Swapping side chains on a minibinder against a Post-SET domain-containing protein

The starting design was an 86-residue helical minibinder, aimed at a Post-SET domain-containing protein from Actinomycetota.

Target sequence: MNAELVRIATTEAIFRNVNERIAESAQRFDADEAEFVCECGDRSCTHRLETPLDDYERVRAKPTRFLLAPGHEDGAIEKVVEQRGRFQVVEKFERTVVATVRSLNPRKPKPA

Starting binder: MSKEFEKKLEEFEKELEKIFEEFEKEAEKVKYGEGLEELANKYQDKIEKIKERVYKEAKAAGKLKEAFSIMQQIIILKAKILIKVL

Modelled complex:
């Protein structure tokens, strides 16, 4: 019964990985901001979110927080924790979605 | 002079646009998932080669900042192709 939620969370995690590549590229090219993709679960979403790199990094510091276009949140799985007009930050709270996005998080800690 | 590099960036953008249009046309012919993954891999490789050319040209010209916009386009085009397979 949770297969739909896993599919949605996997899509969101894929868009997170896209944004990770964009952020990595921004650092290599010494840029202060980038046009990130909306990390909602809609595969057809084409929204680009002009976001300062510092703000993006704050979102990525927590594996359950995602960058979305305003109004693209799904209240059944996430809540809005920050609104910036051109983008918003959501936090996942639904158990299956949280587990899925955590397991797919590309920023896993490693011992020094 | 930055005019020469700016023209190269425009050429790269047109090349990327053409490659993605070709991918979309070929993907329509495959309609069902069989062969779509192989097609996606082919076009991912084509785009990756353009990425390397852009990076080398921008680095050699000392114009990495000017190339960032096209690098974002490249990353997004690769993602669009991947999502088509999913």

Nothing was measured in a lab: every structure and outcome here came from a prediction model.

The binder lay with its third helix along a target helix and the neighbouring strands. At one end, binder Y55, L64, F68 and M71 gathered around target F29. In the middle, binder Q72 and I75 met target I22, while I76 reached target V37 and R48. Farther along, binder A79 touched target V18, and I83 and L86 covered target I14. All swaps below were in the binder, each mutant being built on and compared with the working design, the best one up to that point.

1. Per the model, F68->L + I76->M probably lowered affinity. F68 had sat among target S25, A26, F29, A31 and A34, and I76 against target V37 and R48. The mutant could not be placed reliably, so there were no new contacts to read. Losing the broad aromatic ring may have hurt, but the swaps were not separated.

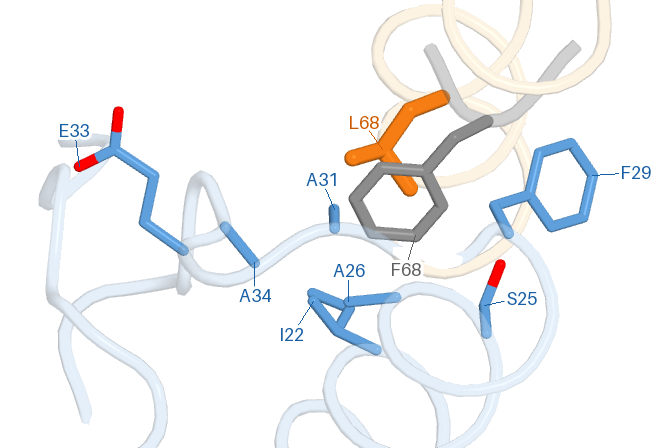
F68->L near target A26, F29, A31 and A34, with the old side chain gray, the new one orange and target residues blue. Here and below, any dashes link polar atoms that lie close in one sampled model; the text follows the consensus of the predictions, so the two can differ.

2. The binder with K78->Q was predicted to be a far stronger hit, and it became the working design. Neither side chain at this third-helix position held a steady target contact, and binder I83 lost its packing on target R43, so the contacts did not explain the gain. Removing a positive charge may have suited this arginine-rich surface, though that is a guess.

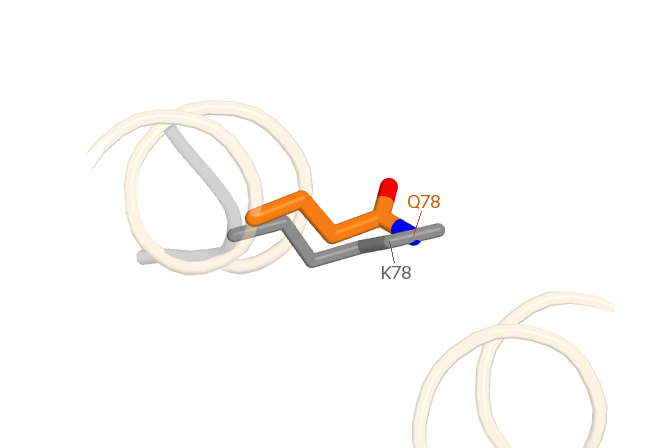
K78->Q, with no target residue near enough to draw.

3. With L64->I + F68->H, binding dropped sharply, per the model. Both original residues had leaned on target F29, and the mutant found no dependable placement. Histidine is smaller and more polar than phenylalanine, plausibly a poor match for that mostly nonpolar patch, although the branched isoleucine may have contributed.

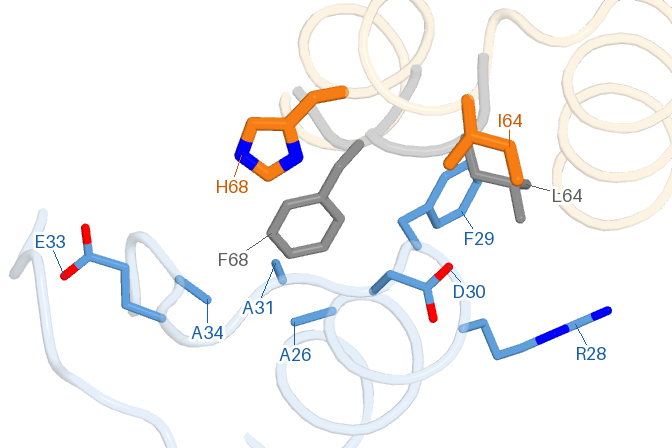
L64->I + F68->H beside target A26, F29, A31 and A34.

4. On F68->Y alone, predicted binding went down a long way. Tyrosine kept target A26 and F29 but lost S25, A31 and A34. Binder Q72 also came off target I22, and I76 off target V37. The only addition was a hydroxyl, which suggests the site had no room or no good partner for it.

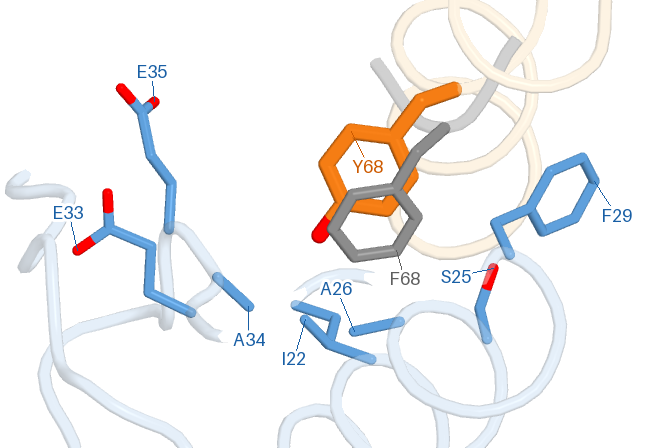
F68->Y among target S25, A26, F29 and A34.

5. Mutant K65->M + A67->S + M71->I had greatly diminished binding in the model. M65 packed on target F29, which the lysine had only grazed, but S67 loosened its hold on that ring, and I71 left it for a faint touch on target S25. Binder K51 also ended up near the like-charged target R21. Thinner cover on F29 may have mattered, though no single swap could be blamed.

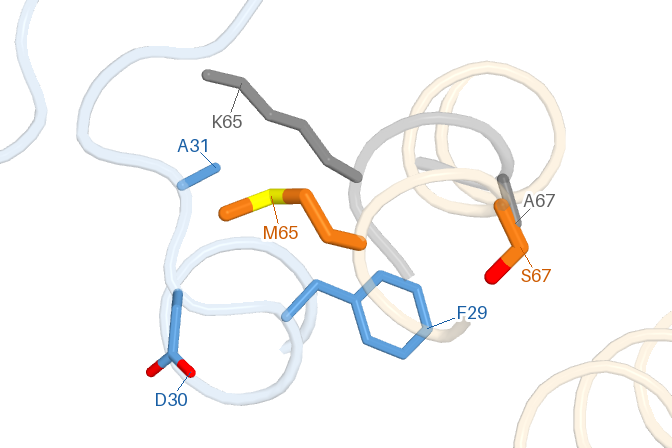
K65->M + A67->S near target F29, D30 and A31.

6. Following M71->F, predicted binding was much reduced. Methionine had rested against target F29, and with phenylalanine the model settled on no trustworthy arrangement. A rigid ring was probably too bulky for a space already bordered by binder Y55 and F68.

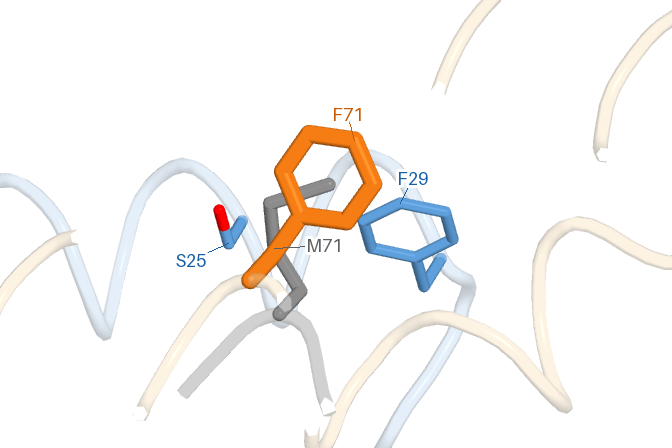
M71->F next to target S25 and F29.

7. Per the model, I75->L + I76->Y probably lowered affinity a great deal. L75 kept the same partners, target R21 and I22. Y76 held on to target V37, traded R48 for F15 and hydrogen-bonded to the backbone of target C45. The extra contacts did not explain the loss, though a large ring here may have disturbed how the helix sat.

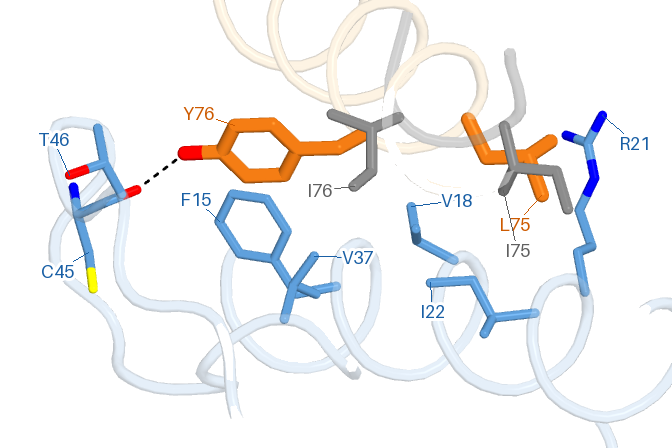
I75->L + I76->Y with target F15, R21, I22, V37 and C45.

8. The binder with Y55->W + Q72->Y was a far weaker predicted hit. On the second helix, W55 lay against target R28 and F29 just as tyrosine had. Y72 kept glutamine's contact with target I22 and its hydrogen bond to the E35 backbone, and added one to target R48. However, binder I76 lost target V37, so the added bulk may have crowded out existing packing.

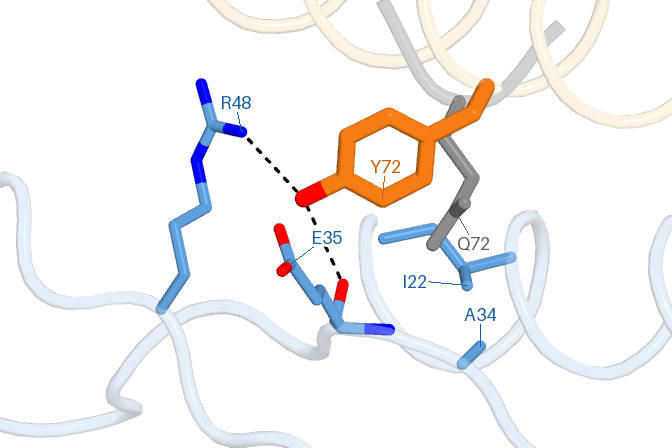
Q72->Y facing target I22, E35 and R48.

9. With L82->F, binding held about steady, per the model, and the working design stayed. Leucine, near the end of the third helix, had only brushed target I14, and phenylalanine found no lasting partner. Binder I83 slipped off target F15 without evident cost. Position 82 seemed peripheral enough to tolerate a ring.

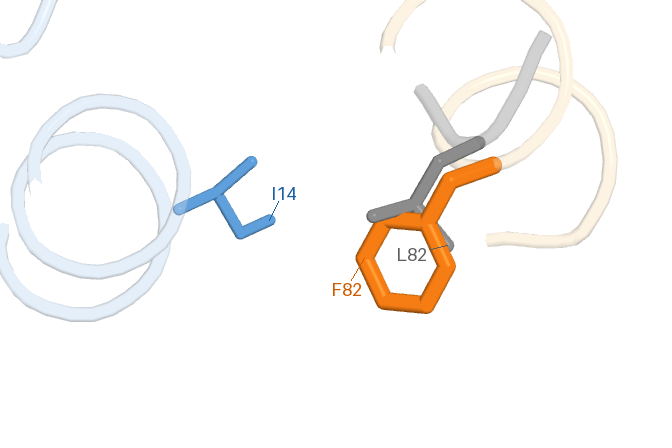
L82->F near target I14.

10. On A58->V + Q72->N + L86->Y, predicted binding went down. V58 gained firmer contact with target F29, while binder A67 lost its own. N72 kept the hydrogen bond to the target E35 backbone but left I22. At the tip, Y86 stayed on target I14 and added packing and a backbone hydrogen bond to R43. Binder K51 and K80 came close to target R21 and R48, respectively, and that repulsion may have offset the gains.

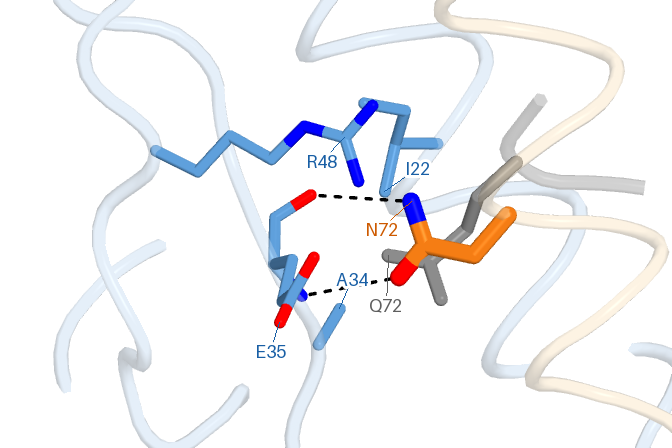
Q72->N beside target I22, E35 and R48.

11. Mutant L82->V + L86->N had enhanced binding in the model and became the working design. V82 just skimmed target I14, as leucine had. N86 stayed on I14, and the backbones of both N86 and I83 now hydrogen-bonded to target R43, although binder Q72 lost target I22 and I76 lost V37. Anchoring the tip may have helped, but similar bonds in mutant 10 had not been enough.

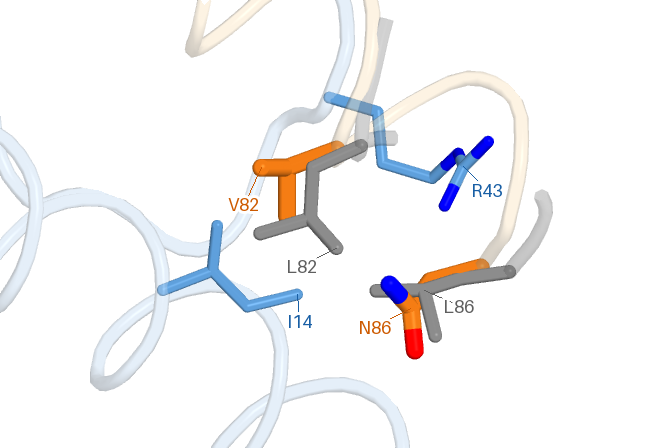
L82->V + L86->N with target I14 and R43.

12. Following N41->K, predicted binding was essentially unaltered, and the swap was not kept. Neither residue at this second-helix position engaged the target. Binder Q72 and I76 regained target I22 and V37, which suggests those contacts could come and go with little consequence.

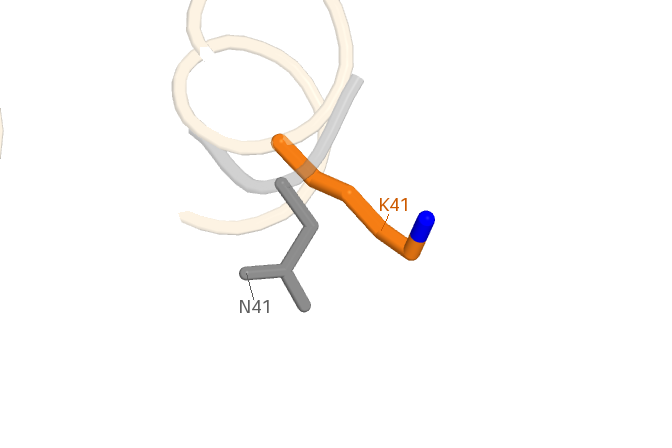
N41->K, with no target residue within drawing range.

13. Per the model, F5->A + E24->K + K51->Y probably lowered affinity. Y51 packed on target R21, S25 and F29 and hydrogen-bonded to S25, where lysine had held nothing steadily. Binder E48 also formed a salt bridge with target R21. The two first-helix positions were off the interface before and after. The contacts thus left the loss unexplained, though removing F5 could have weakened the binder's own fold.

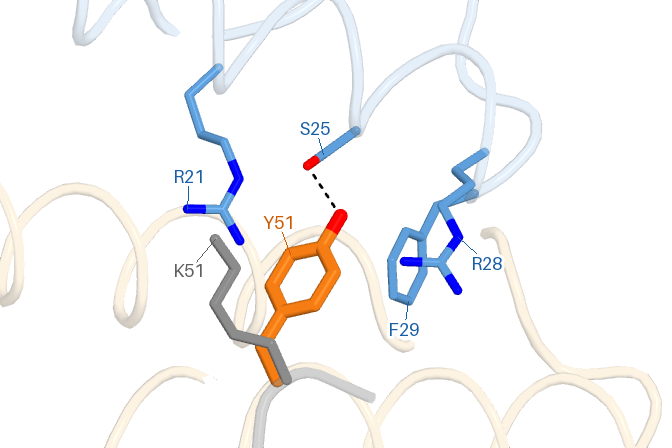
K51->Y against target R21, S25, R28 and F29.

14. The binder with Q72->T + Q73->E + A79->G was a stronger predicted hit and took over as the working design. T72 gave up the hydrogen bond to the target E35 backbone and packed on I22. E73 formed a salt bridge with target R48, where glutamine had had no steady partner. G79 kept only a light touch on target V18. Binder I76 gained target I22 and V37 and I83 gained I14, while N86 lost its bond to R43. Smaller side chains plus a matched charge may have seated the helix better, but the credit belonged to the set.

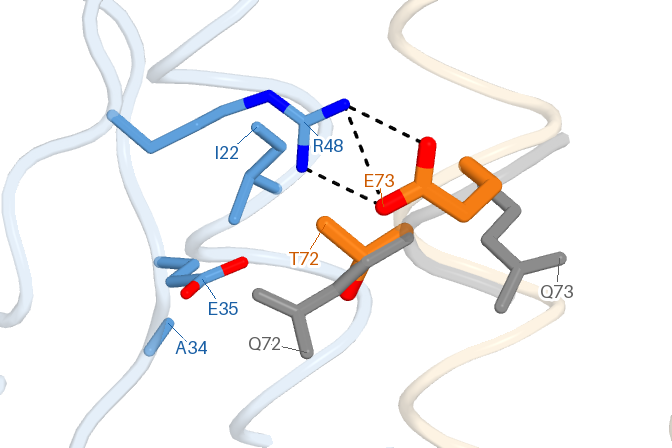
Q72->T + Q73->E near target I22, E35 and R48.

15. With M71->A, binding held roughly steady, per the model, so methionine stayed. Alanine still reached target F29, and binder K51 came near the like-charged target R28. Taken with mutant 6, this suggested that position 71 could shed bulk more easily than gain it.

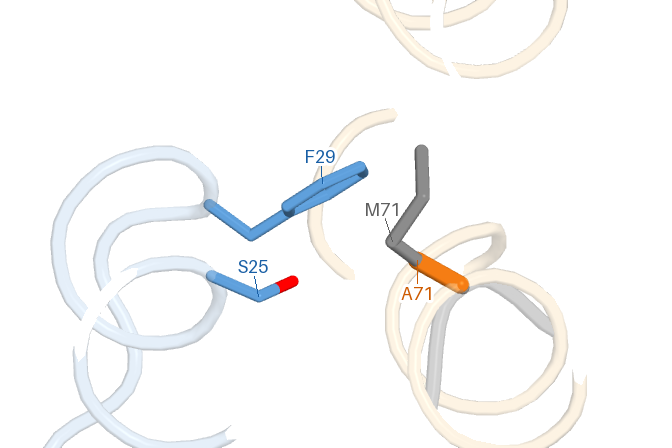
M71->A beside target S25 and F29.

16. On K51->E + E52->R, predicted binding went down. E51 gained a salt bridge with target R21, but the one between binder E52 and target R28 disappeared, and R52 found no replacement. The bridge to R28 may have been the more valuable, or an arginine was unwelcome near this positive patch.

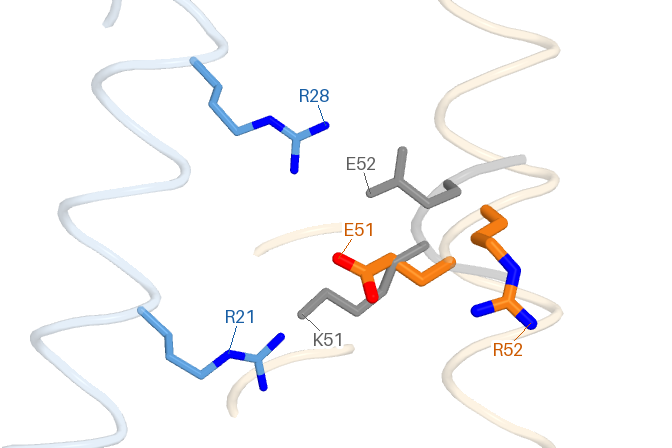
K51->E + E52->R with target R21 and R28.

17. Mutant K51->L + F68->Y + I75->V had greatly diminished predicted binding. L51 merely grazed target R21, and V75 kept R21 while exchanging target I22 for V18. Y68 again retained only target A26 and F29. Given mutant 4, the tyrosine was the likeliest cause.

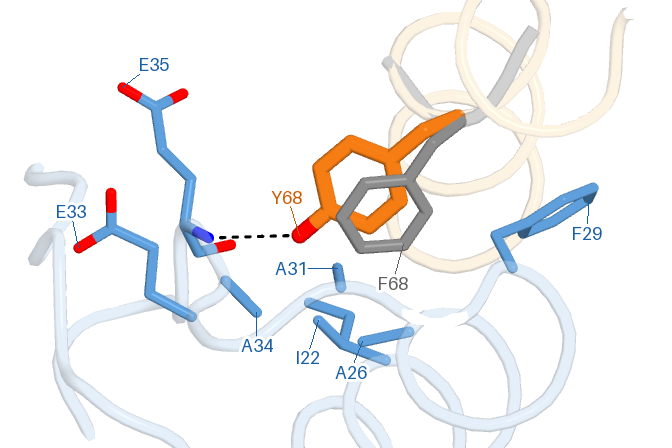
F68->Y amid target A26, F29, A31 and A34.

18. Following E48->D + I83->L + K84->L, modelled binding was about the same, and the swaps were not kept. L83 preserved packing on target I14 and F15 and the backbone hydrogen bond to R43, losing only its packing on R43. Binder position 48 had no steady contact either way, and 84 stayed at the fringe of R43. Either aliphatic side chain seemed to serve at 83.

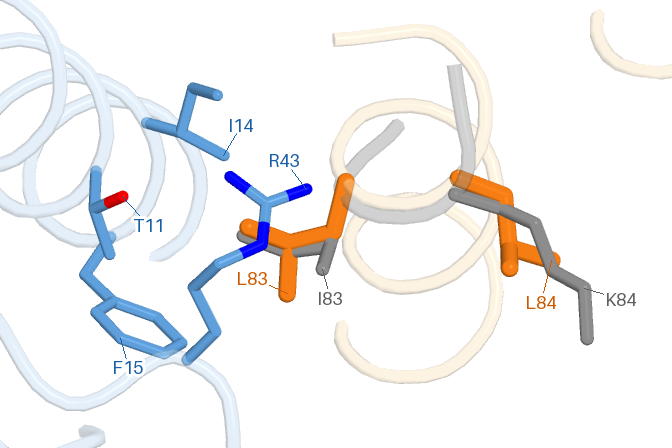
I83->L + K84->L near target I14, F15 and R43.

The best design overall was mutant 14, carrying Q72->T + Q73->E + K78->Q + A79->G + L82->V + L86->N. It was predicted to bind far better than the start, and the model placed it with confidence.

Final binder: MSKEFEKKLEEFEKELEKIFEEFEKEAEKVKYGEGLEELANKYQDKIEKIKERVYKEAKAAGKLKEAFSIMTEIIILQGKIVIKVN

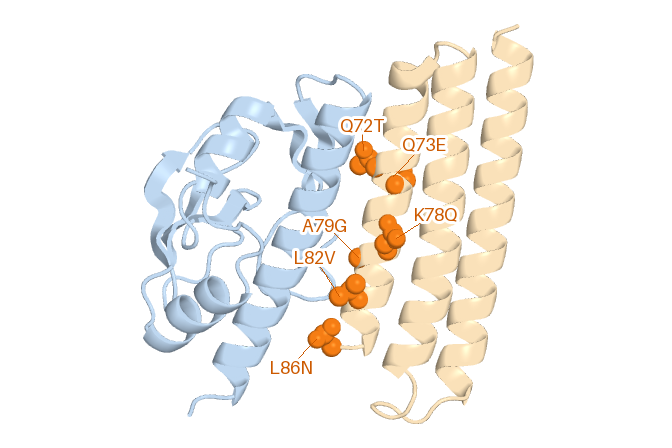
The final complex, with the target pale blue, the binder pale orange and the side chains changed from the start as orange spheres.

For this target, the predictions favored a nonpolar stripe along the third helix. Its clearest requirement was phenylalanine at binder 68, filling the patch around target A26, F29, A31 and A34, with binder Y55, L64 and M71 also covering F29. Binder I75 and I76 carried the middle over target I22 and V37, beside a compact T72. An aliphatic residue at 83 covered target I14 and F15, with its backbone bonded to R43 and with V82 and N86 alongside on I14.

At the edges, the favored design paired binder E52 with target R28 and binder E73 with target R48. Neutral glutamine at 78 did far better than lysine in the model, despite making no steady contact.

The predictions argued most clearly against tyrosine at 68 and phenylalanine at 71. Other replacements at 68, tyrosine at 72 or 76, and charge reversal at 52 also fared badly, though only in combination with other swaps. Extra contacts alone were a poor guide, since several mutants gained them and still lost predicted affinity.